# Tuning a Minibinder Against a Phosphoesterase, One Mutant at a Time

The target is a phosphoesterase, a member of the broad group of enzymes that cleave phosphate ester bonds. The binder is a 66-residue minibinder. Each mutant below is built on the current lead, the best design so far, and replaces it only if it is predicted to do better. Every structure described here is computed, and so is every gain, loss or absence of change in binding; nothing has been measured.

Target sequence: MRVGVVSDSHGEIKNLKRAVEKLIEKHSVEVIVHLGDNYDDAVVLKNLGIKVIRVPGVFSNHYQNKNIFNRVVETFNGKRVLITHTEKSHENDLPDDLKPEELIGKKAVDVVFYGHTHIPKVEERQGILYVNPGHLKTMDKKGYPPSFAVVDFQNKVNVTIYTLEGEIVQNKVFLTTLERFDFPFTAHT

Starting design: MTEEEFQRRIAELSDRELFLEFLEELEDQGLLSKTTKKQRKKLGKFSREYDQPLFFIEDGKKVQYR

Predicted structure:
Amino acid sequence: MRVGVVSDSHGEIKNLKRAVEKLIEKHSVEVIVHLGDNYDDAVVLKNLGIKVIRVPGVFSNHYQNKNIFNRVVETFNGKRVLITHTEKSHENDLPDDLKPEELIGKKAVDVVFYGHTHIPKVEERQGILYVNPGHLKTMDKKGYPPSFAVVDFQNKVNVTIYTLEGEIVQNKVFLTTLERFDFPFTAHT
Amino acid sequence: MTEEEFQRRIAELSDRELFLEFLEELEDQGLLSKTTKKQRKKLGKFSREYDQPLFFIEDGKKVQYR
């Protein structure tokens, strides 16, 4: 299962559409995840015939709306994925929001998709894969070009971050061993 | 960040995206949680003006400067 991940489009609708067009047409993703900033930017994706999962940015009014999930956990081909704008709990969190520190501490997730920093990054920490797709702004003060991530969920997880122009920023292959074995368990003998 | 630098940066804020960028910069540098009450009152004015909700934790309580 291939998942496209974008974040921090900041009203750059043309860049968002360009990224998603490549995700669908070149990378054959089945799901698009938008990690916020802004939640409303992802509305342009609703008529593409693809599942869209979106979470709001922490400083947006959408983040204070009780009818919007600020953090979700999804399962892609058996991998549990935390989808969040910020990697850590934030002062703007609502009382019932999922707490990343609890999920990570309990090893309840295998992968974390996060944004906010505008820094594209893939790293493993303590058996959990962290993926930031970067931003989609034409110009960002941190100097990173606009980018998006392709995450291929097989037995291993293959993450590639591309610039909007198609250059590879980073690639990582992740094989989780969190409560998983090389051979399937049979619960009945 | 010094108070003089804070005031200079605040004077440059002219729209919602510039305010958001400043909040993110302060947060990235670990400075947002270290702001003074005077600074938080100033940030609260911009939070209302630009419709960017901003909360702090003070003495274990969630606080909003309006």

The starting design meets the target mainly through its second helix and a loop further along the chain. On the helix, binder residues L20 and L23 rest against target F59, a large aromatic side chain. Around them is a ring of charge: E17 hydrogen-bonds to target H10, E27 to target H90 and H116, while E21 and D28 form salt bridges with target K137 and K142. In the loop, D51 hydrogen-bonds to target N61, P53 sits over S60, N61 and Q64, L54 touches F59, and F55 lies against Q64 and N92. On a neighboring strand, the side chain of K62 hydrogen-bonds to the backbone of target D93.

## P53V

Mutation P53V is predicted to strengthen binding, so the mutant becomes the current lead. Position 53 is in the binder's contact loop. Proline there touches target S60, N61 and Q64, and its backbone hydrogen-bonds to N92. Valine keeps the N92 bond and the contacts with N61 and Q64, gives up S60, and adds a backbone-to-backbone hydrogen bond with F59. That extra bond is a likely reason for the gain, since proline's ring limits what its backbone can do. Nearby, binder Q52 now touches F59, although F55 loses its own backbone bond to N92.

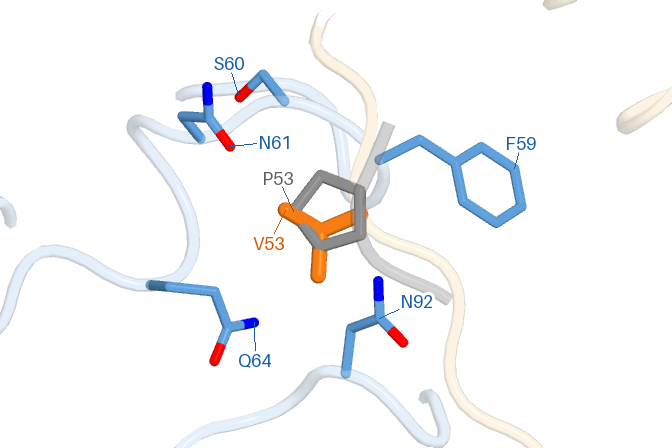
P53V in close-up, with the old side chain in gray, the new one in orange and target residues F59, S60, N61, Q64 and N92 in blue. In every panel, a dashed line is a polar contact in that particular model; a bond that most other predictions lack is treated as absent in the text.

## E17V

Mutation E17V is predicted to weaken binding, and the current lead stays. Position 17 is on the second helix, where glutamate hydrogen-bonds to target H10 and N38 and also lies against H10. Valine still rests on H10 but has no polar group with which to keep either hydrogen bond, which probably accounts for the loss. The neighbors adjust: R16 forms a salt bridge with target D40, and E21 hydrogen-bonds to H10. These new contacts do not appear to make up the difference.

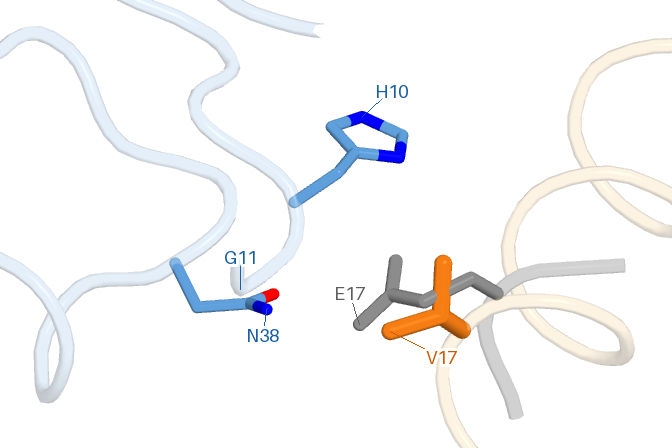
E17V in close-up, with target residues H10, G11 and N38.

## Q52M/F55I

The double mutant Q52M/F55I is expected to help binding, and it becomes the current lead. Both positions are in the contact loop. Q52 lies against target F59, and M52 does the same with a less polar side chain, a natural partner for an aromatic ring. F55 touches Q64 and N92; the smaller I55 keeps only N92. Trading glutamine's polarity for methionine at F59 may contribute to the gain, but the two mutations arrive together and neither can be given the credit. Elsewhere, R16 picks up a hydrogen bond to target N38.

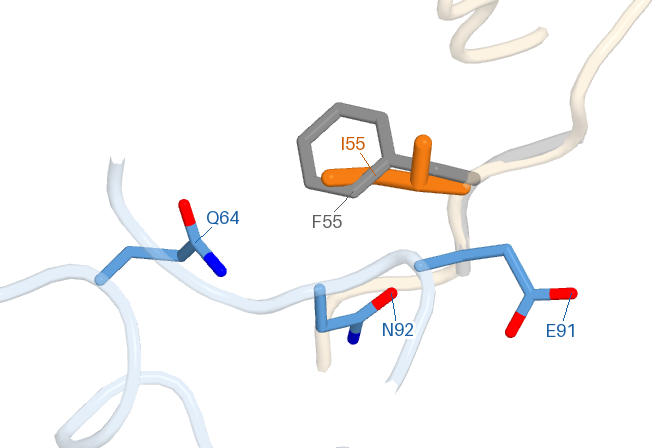
F55I in close-up, with target residues Q64, E91 and N92.

## E27N

Mutation E27N is predicted to be very harmful, so the current lead is unchanged. Position 27 is on the second helix, and its glutamate does several jobs: it hydrogen-bonds to target H90 and H116 and lies against F59, though it also sits near the like charge of E91. With asparagine, the model no longer finds a placement that can be trusted, so there are no new contacts to compare. Asparagine is shorter and carries no charge, and it is probably a poor substitute for an acid between two histidines.

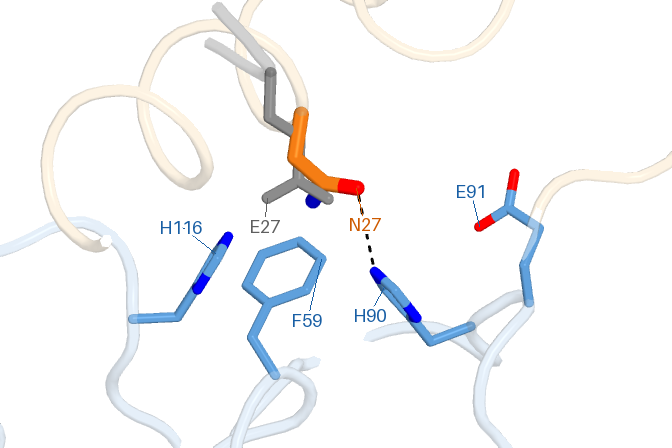
E27N in close-up, with target residues F59, H90, E91 and H116.

## D51L

Mutation D51L is computed to be strongly unfavorable, and the current lead stays. D51, in the contact loop, hydrogen-bonds to target N61 and lies against it. Leucine cannot form a side-chain hydrogen bond, and the mutant is left without a reliable predicted placement on the target. The likely problem is polarity: a greasy side chain now faces the polar amide of N61.

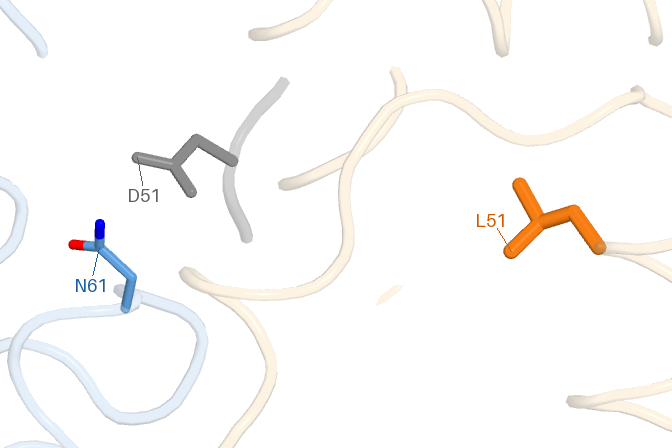
D51L laid onto the earlier design's pose, with target residue N61.

## V53P

Mutation V53P, which restores the starting residue in the improved background, is predicted to weaken binding. The current lead stays. Proline regains contact with target S60 and also touches F59, N61 and Q64, while its backbone bond to N92 survives. What disappears is the backbone-to-backbone hydrogen bond between V53 and F59, and M52 also comes away from F59. More surface contact does not mean a better prediction here; the lost backbone bond is the likelier explanation, in line with the earlier change in the opposite direction.

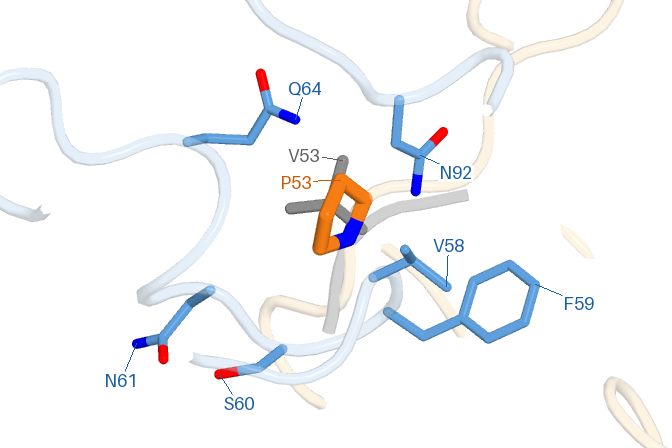
V53P in close-up, with target residues V58, F59, S60, N61, Q64 and N92.

## E17Y

Mutation E17Y is expected to hurt binding, and the current lead is kept. Tyrosine is much larger than glutamate and lies against both target H10 and G11. Even so, the hydrogen bonds from position 17 to H10 and N38 are gone, and neighboring R16 loses its own bond to N38. As with valine, the probable cause is the missing acid: added bulk and an aromatic ring do not replace it.

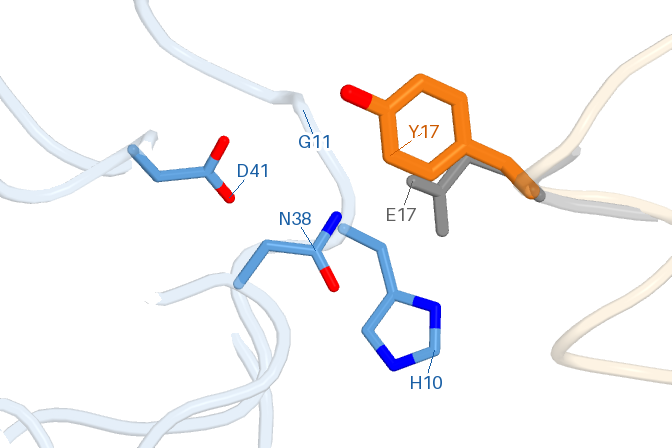
E17Y in close-up, with target residues H10, G11, N38 and D41.

## E21D/D28E/L54V

The triple mutant E21D/D28E/L54V is predicted to be harmless but no improvement: it comes out about level with the current lead, which stays. Two of the mutations swap one acid for another on the second helix. D21 keeps the salt bridge with target K137 and gains a backbone hydrogen bond to K141, while E28 keeps the salt bridge with K142. In the loop, V54 still rests on F59, as leucine did. Conserved charge and greasiness probably explain the flat result, though opposing effects could also be canceling out.

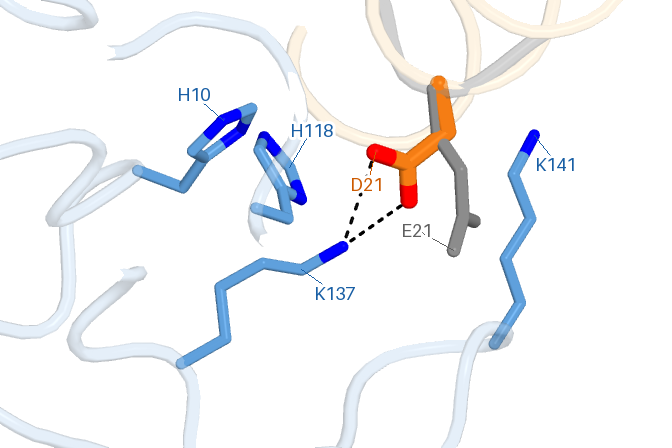
E21D in close-up, with target residues H10, H118, K137 and K141.

## L23N/L32R/K62L

The triple mutant L23N/L32R/K62L is predicted to weaken binding severely, and the current lead stays. In the lead, L23 on the second helix rests against target F59, L32 in a loop just reaches the same ring, and the side chain of K62 hydrogen-bonds to the backbone of E91 and D93. The mutant has no dependable predicted placement. All three mutations invert polarity, putting polar groups near F59 and a greasy one where lysine made hydrogen bonds. That is a plausible cause, but the damage cannot be divided among them.

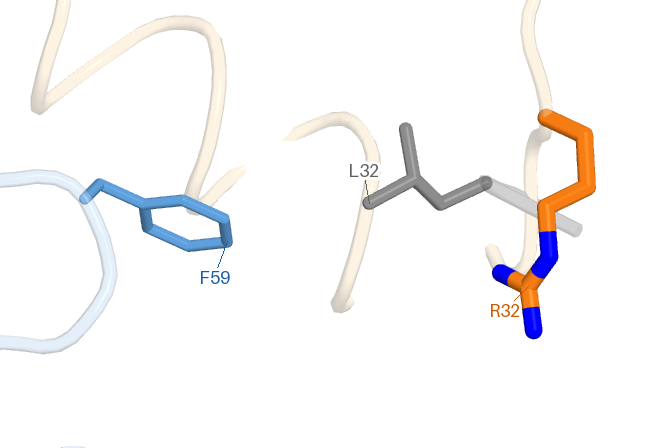
L32R in close-up, with target residue F59.

## E17Q/E21N/D51E

The triple mutant E17Q/E21N/D51E is computed to be highly unfavorable, so the current lead remains. E17Q and E21N each remove a negative charge from the second helix, the first beside target H10 and N38, the second beside K137 and K141. D51E keeps the charge facing N61 but lengthens the side chain. No trustworthy placement emerges. Losing the acid that pairs with K137 is a reasonable suspect, yet nothing here separates the three mutations.

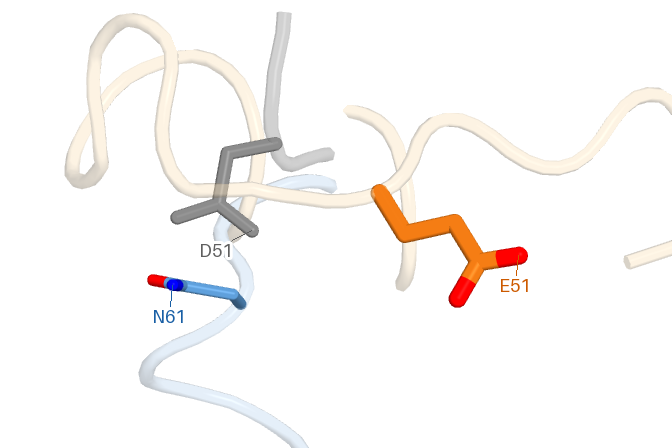
D51E laid onto the earlier design's pose, with target residue N61.

## M52I

Mutation M52I is predicted to be very harmful, and the current lead stays. M52 lies against target F59 from the contact loop. Isoleucine is just as greasy, so polarity cannot be the issue, yet the model loses confidence in where the mutant sits. Isoleucine is shorter and branched, and may not reach the ring as methionine does. The contacts alone do not explain so large a drop.

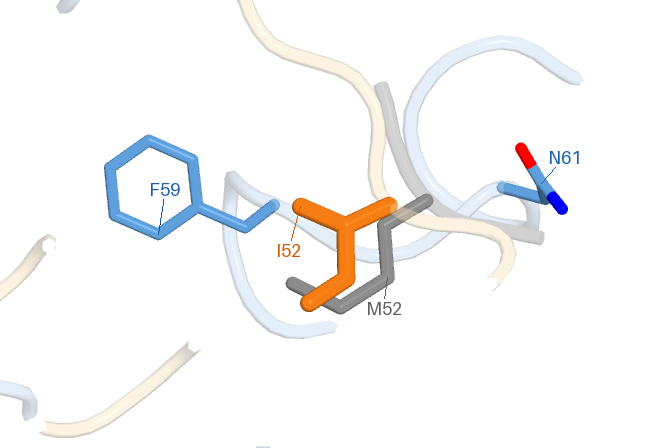
M52I in close-up, with target residues F59 and N61.

## E21K

Mutation E21K is expected to hurt binding badly, leaving the current lead in place. E21 forms a salt bridge with target K137 and lies against K141, with the like charge of D140 nearby. Lysine reverses the charge, so a positive group now faces two positive ones. Repulsion is the likely reason that no convincing placement is found.

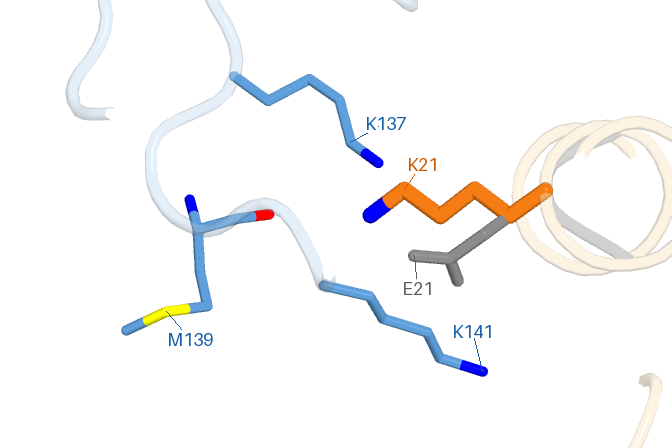
E21K laid onto the earlier design's pose, with target residues K137, M139 and K141.

## E21D/F46Y/L54V

The triple mutant E21D/F46Y/L54V is predicted to strengthen binding, and it becomes the current lead. D21 holds the salt bridge with target K137 and adds a backbone hydrogen bond to K141, and V54 stays against F59. Position 46, on the third helix, has no steady contact with the target before or after. Elsewhere, L32 now rests on F59, E24 on H116, and D51 pairs backbone to backbone with N61. E21D and L54V also appeared in the level result with D28E, so the difference lies in having F46Y, in lacking D28E, or in both. The contacts do not settle which.

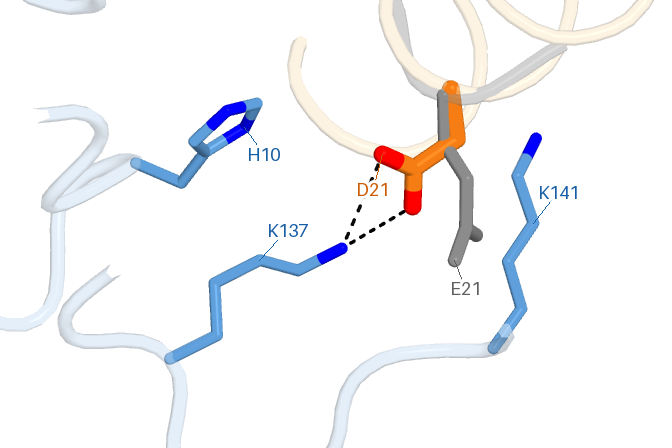
E21D in close-up, with target residues H10, K137 and K141.

## D51I

Mutation D51I is predicted to weaken binding greatly, and the current lead stays. In this lead, D51 meets target N61 through a backbone-to-backbone hydrogen bond. With isoleucine, as with leucine before, the predicted placement cannot be relied on. A greasy side chain beside polar N61 again seems the likeliest fault.

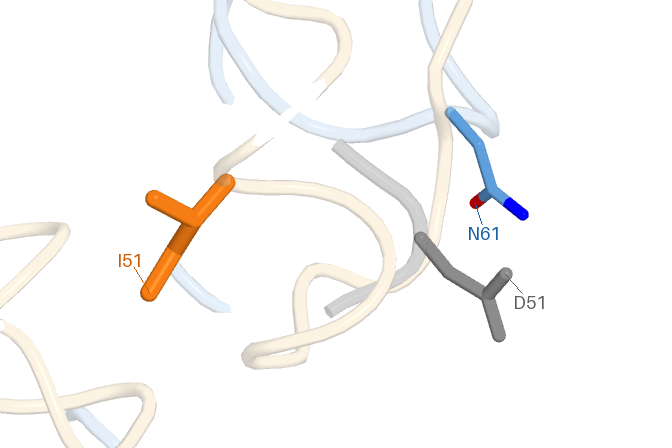
D51I laid onto the earlier design's pose, with target residue N61.

## E17P/L23Q

The double mutant E17P/L23Q is computed to be severely unfavorable, so the current lead is retained. P17 still touches target H10 but loses the hydrogen bonds to H10 and N38. Q23 still touches F59, now with a polar side chain. New contacts appear, including a salt bridge from R16 to target D40, while L32 leaves F59 and E24 leaves H116. Both mutations put the wrong polarity in place, which may be why the mutant fares so poorly, but their shares cannot be separated.

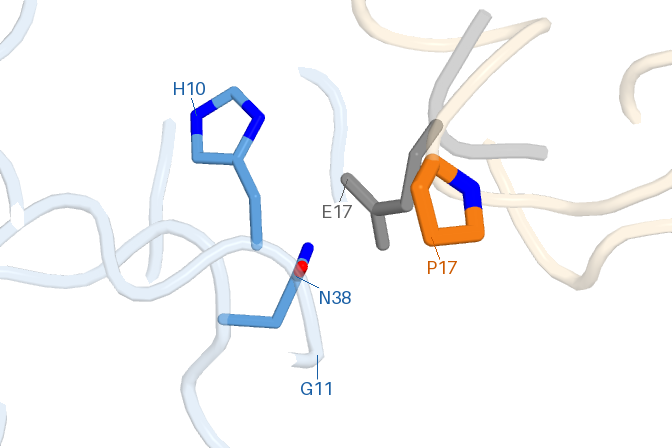
E17P in close-up, with target residues H10, G11 and N38.

## R16F/E27D/D51N

The triple mutant R16F/E27D/D51N is expected to be very harmful, and the current lead stays. F16 touches target N38 but cannot hydrogen-bond to it as arginine did. D27 keeps every contact that E27 made, including the bonds to H90 and H116. N51 rests on N61 without the backbone pairing. The lost hydrogen bonds at 16 and 51 may matter, but they seem modest beside so large a drop, and no single mutation can be blamed.

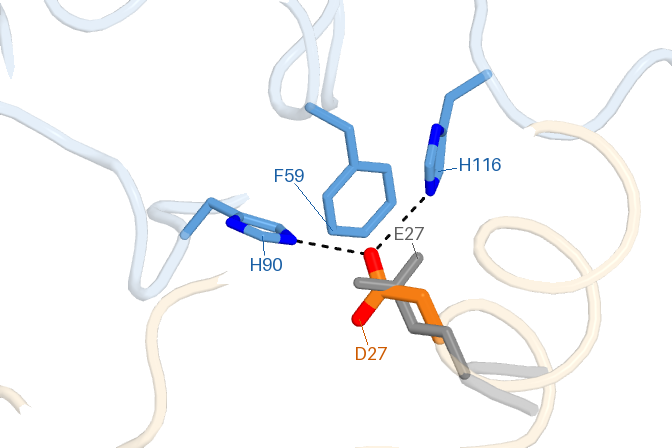
E27D in close-up, with target residues F59, H90 and H116.

## E17K/I55M

The double mutant E17K/I55M is predicted to weaken binding drastically, and the current lead holds. E17K reverses the charge at the position that hydrogen-bonds to target H10 and N38. I55M replaces a compact, branched side chain that lies against E91 and N92 with a longer, more flexible one. No credible placement results. Loss of the acid at 17 fits the other mutants there, but I55M may share the blame.

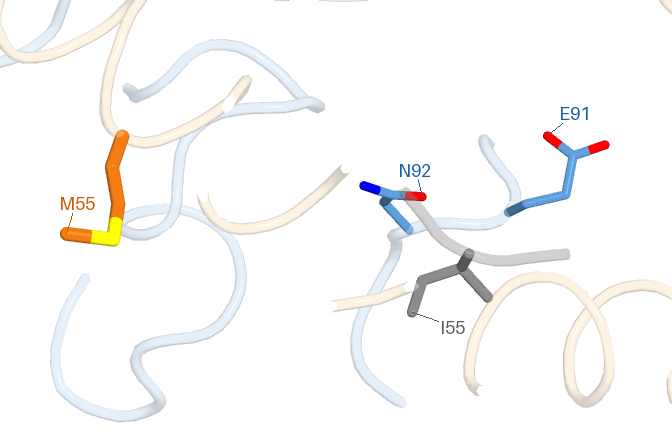
I55M laid onto the earlier design's pose, with target residues E91 and N92.

## The best design

The current lead at this point, E21D/F46Y/L54V on top of P53V and Q52M/F55I, is the overall best, and it is predicted to bind far better than the starting design.

Final design: MTEEEFQRRIAELSDRELFLDFLEELEDQGLLSKTTKKQRKKLGKYSREYDMVVIFIEDGKKVQYR

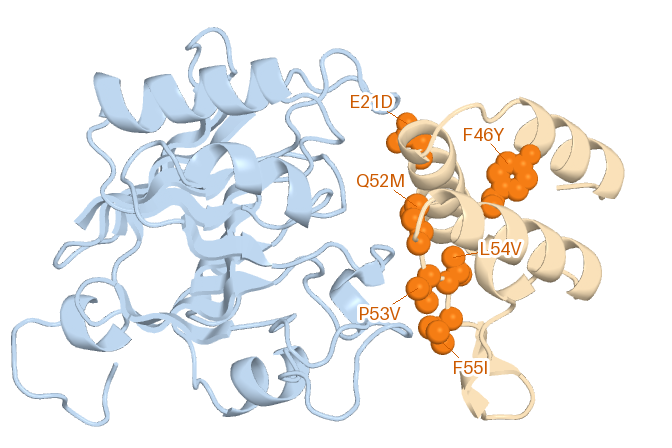
The whole final complex, with the target in pale blue, the binder in pale orange and the side chains that differ from the start as orange spheres.

## What this target wants from a binder

The predictions favor a greasy center with acids around it. Target F59 is the hub, met by L20, L23, L32, M52 and V54. Position 52 looks exacting: methionine does well, while isoleucine alone is very costly. Position 54 appears to accept leucine or valine. Polar replacements at 23 appear only in failed combinations, so caution there is sensible but unproven.

Acids suit the histidines and lysines nearby. At 17, glutamate is favored for its bonds to H10 and N38; valine and tyrosine each fall short alone, and glutamine, proline and lysine fail in company. At 27, glutamate between H90 and H116 is favored over asparagine, while aspartate keeps the contacts but is untested alone. At 21, facing K137 and K141, either acid seems workable and lysine is strongly disfavored. At 28, either acid keeps the salt bridge with K142.

In the loop, valine at 53 is favored over proline in both directions tested. Aspartate at 51 is the safest choice beside N61: leucine and isoleucine each fail alone, and asparagine and glutamate fail only alongside other mutations. Isoleucine at 55 belongs to a successful pair, but its own share is unknown. Lysine at 62 reaches the backbone of E91 and D93 and looks worth keeping.

The predictions advise against greasy side chains facing N61, positive charge facing the lysines, and giving up hydrogen bonds to H10 and N38 for mere bulk.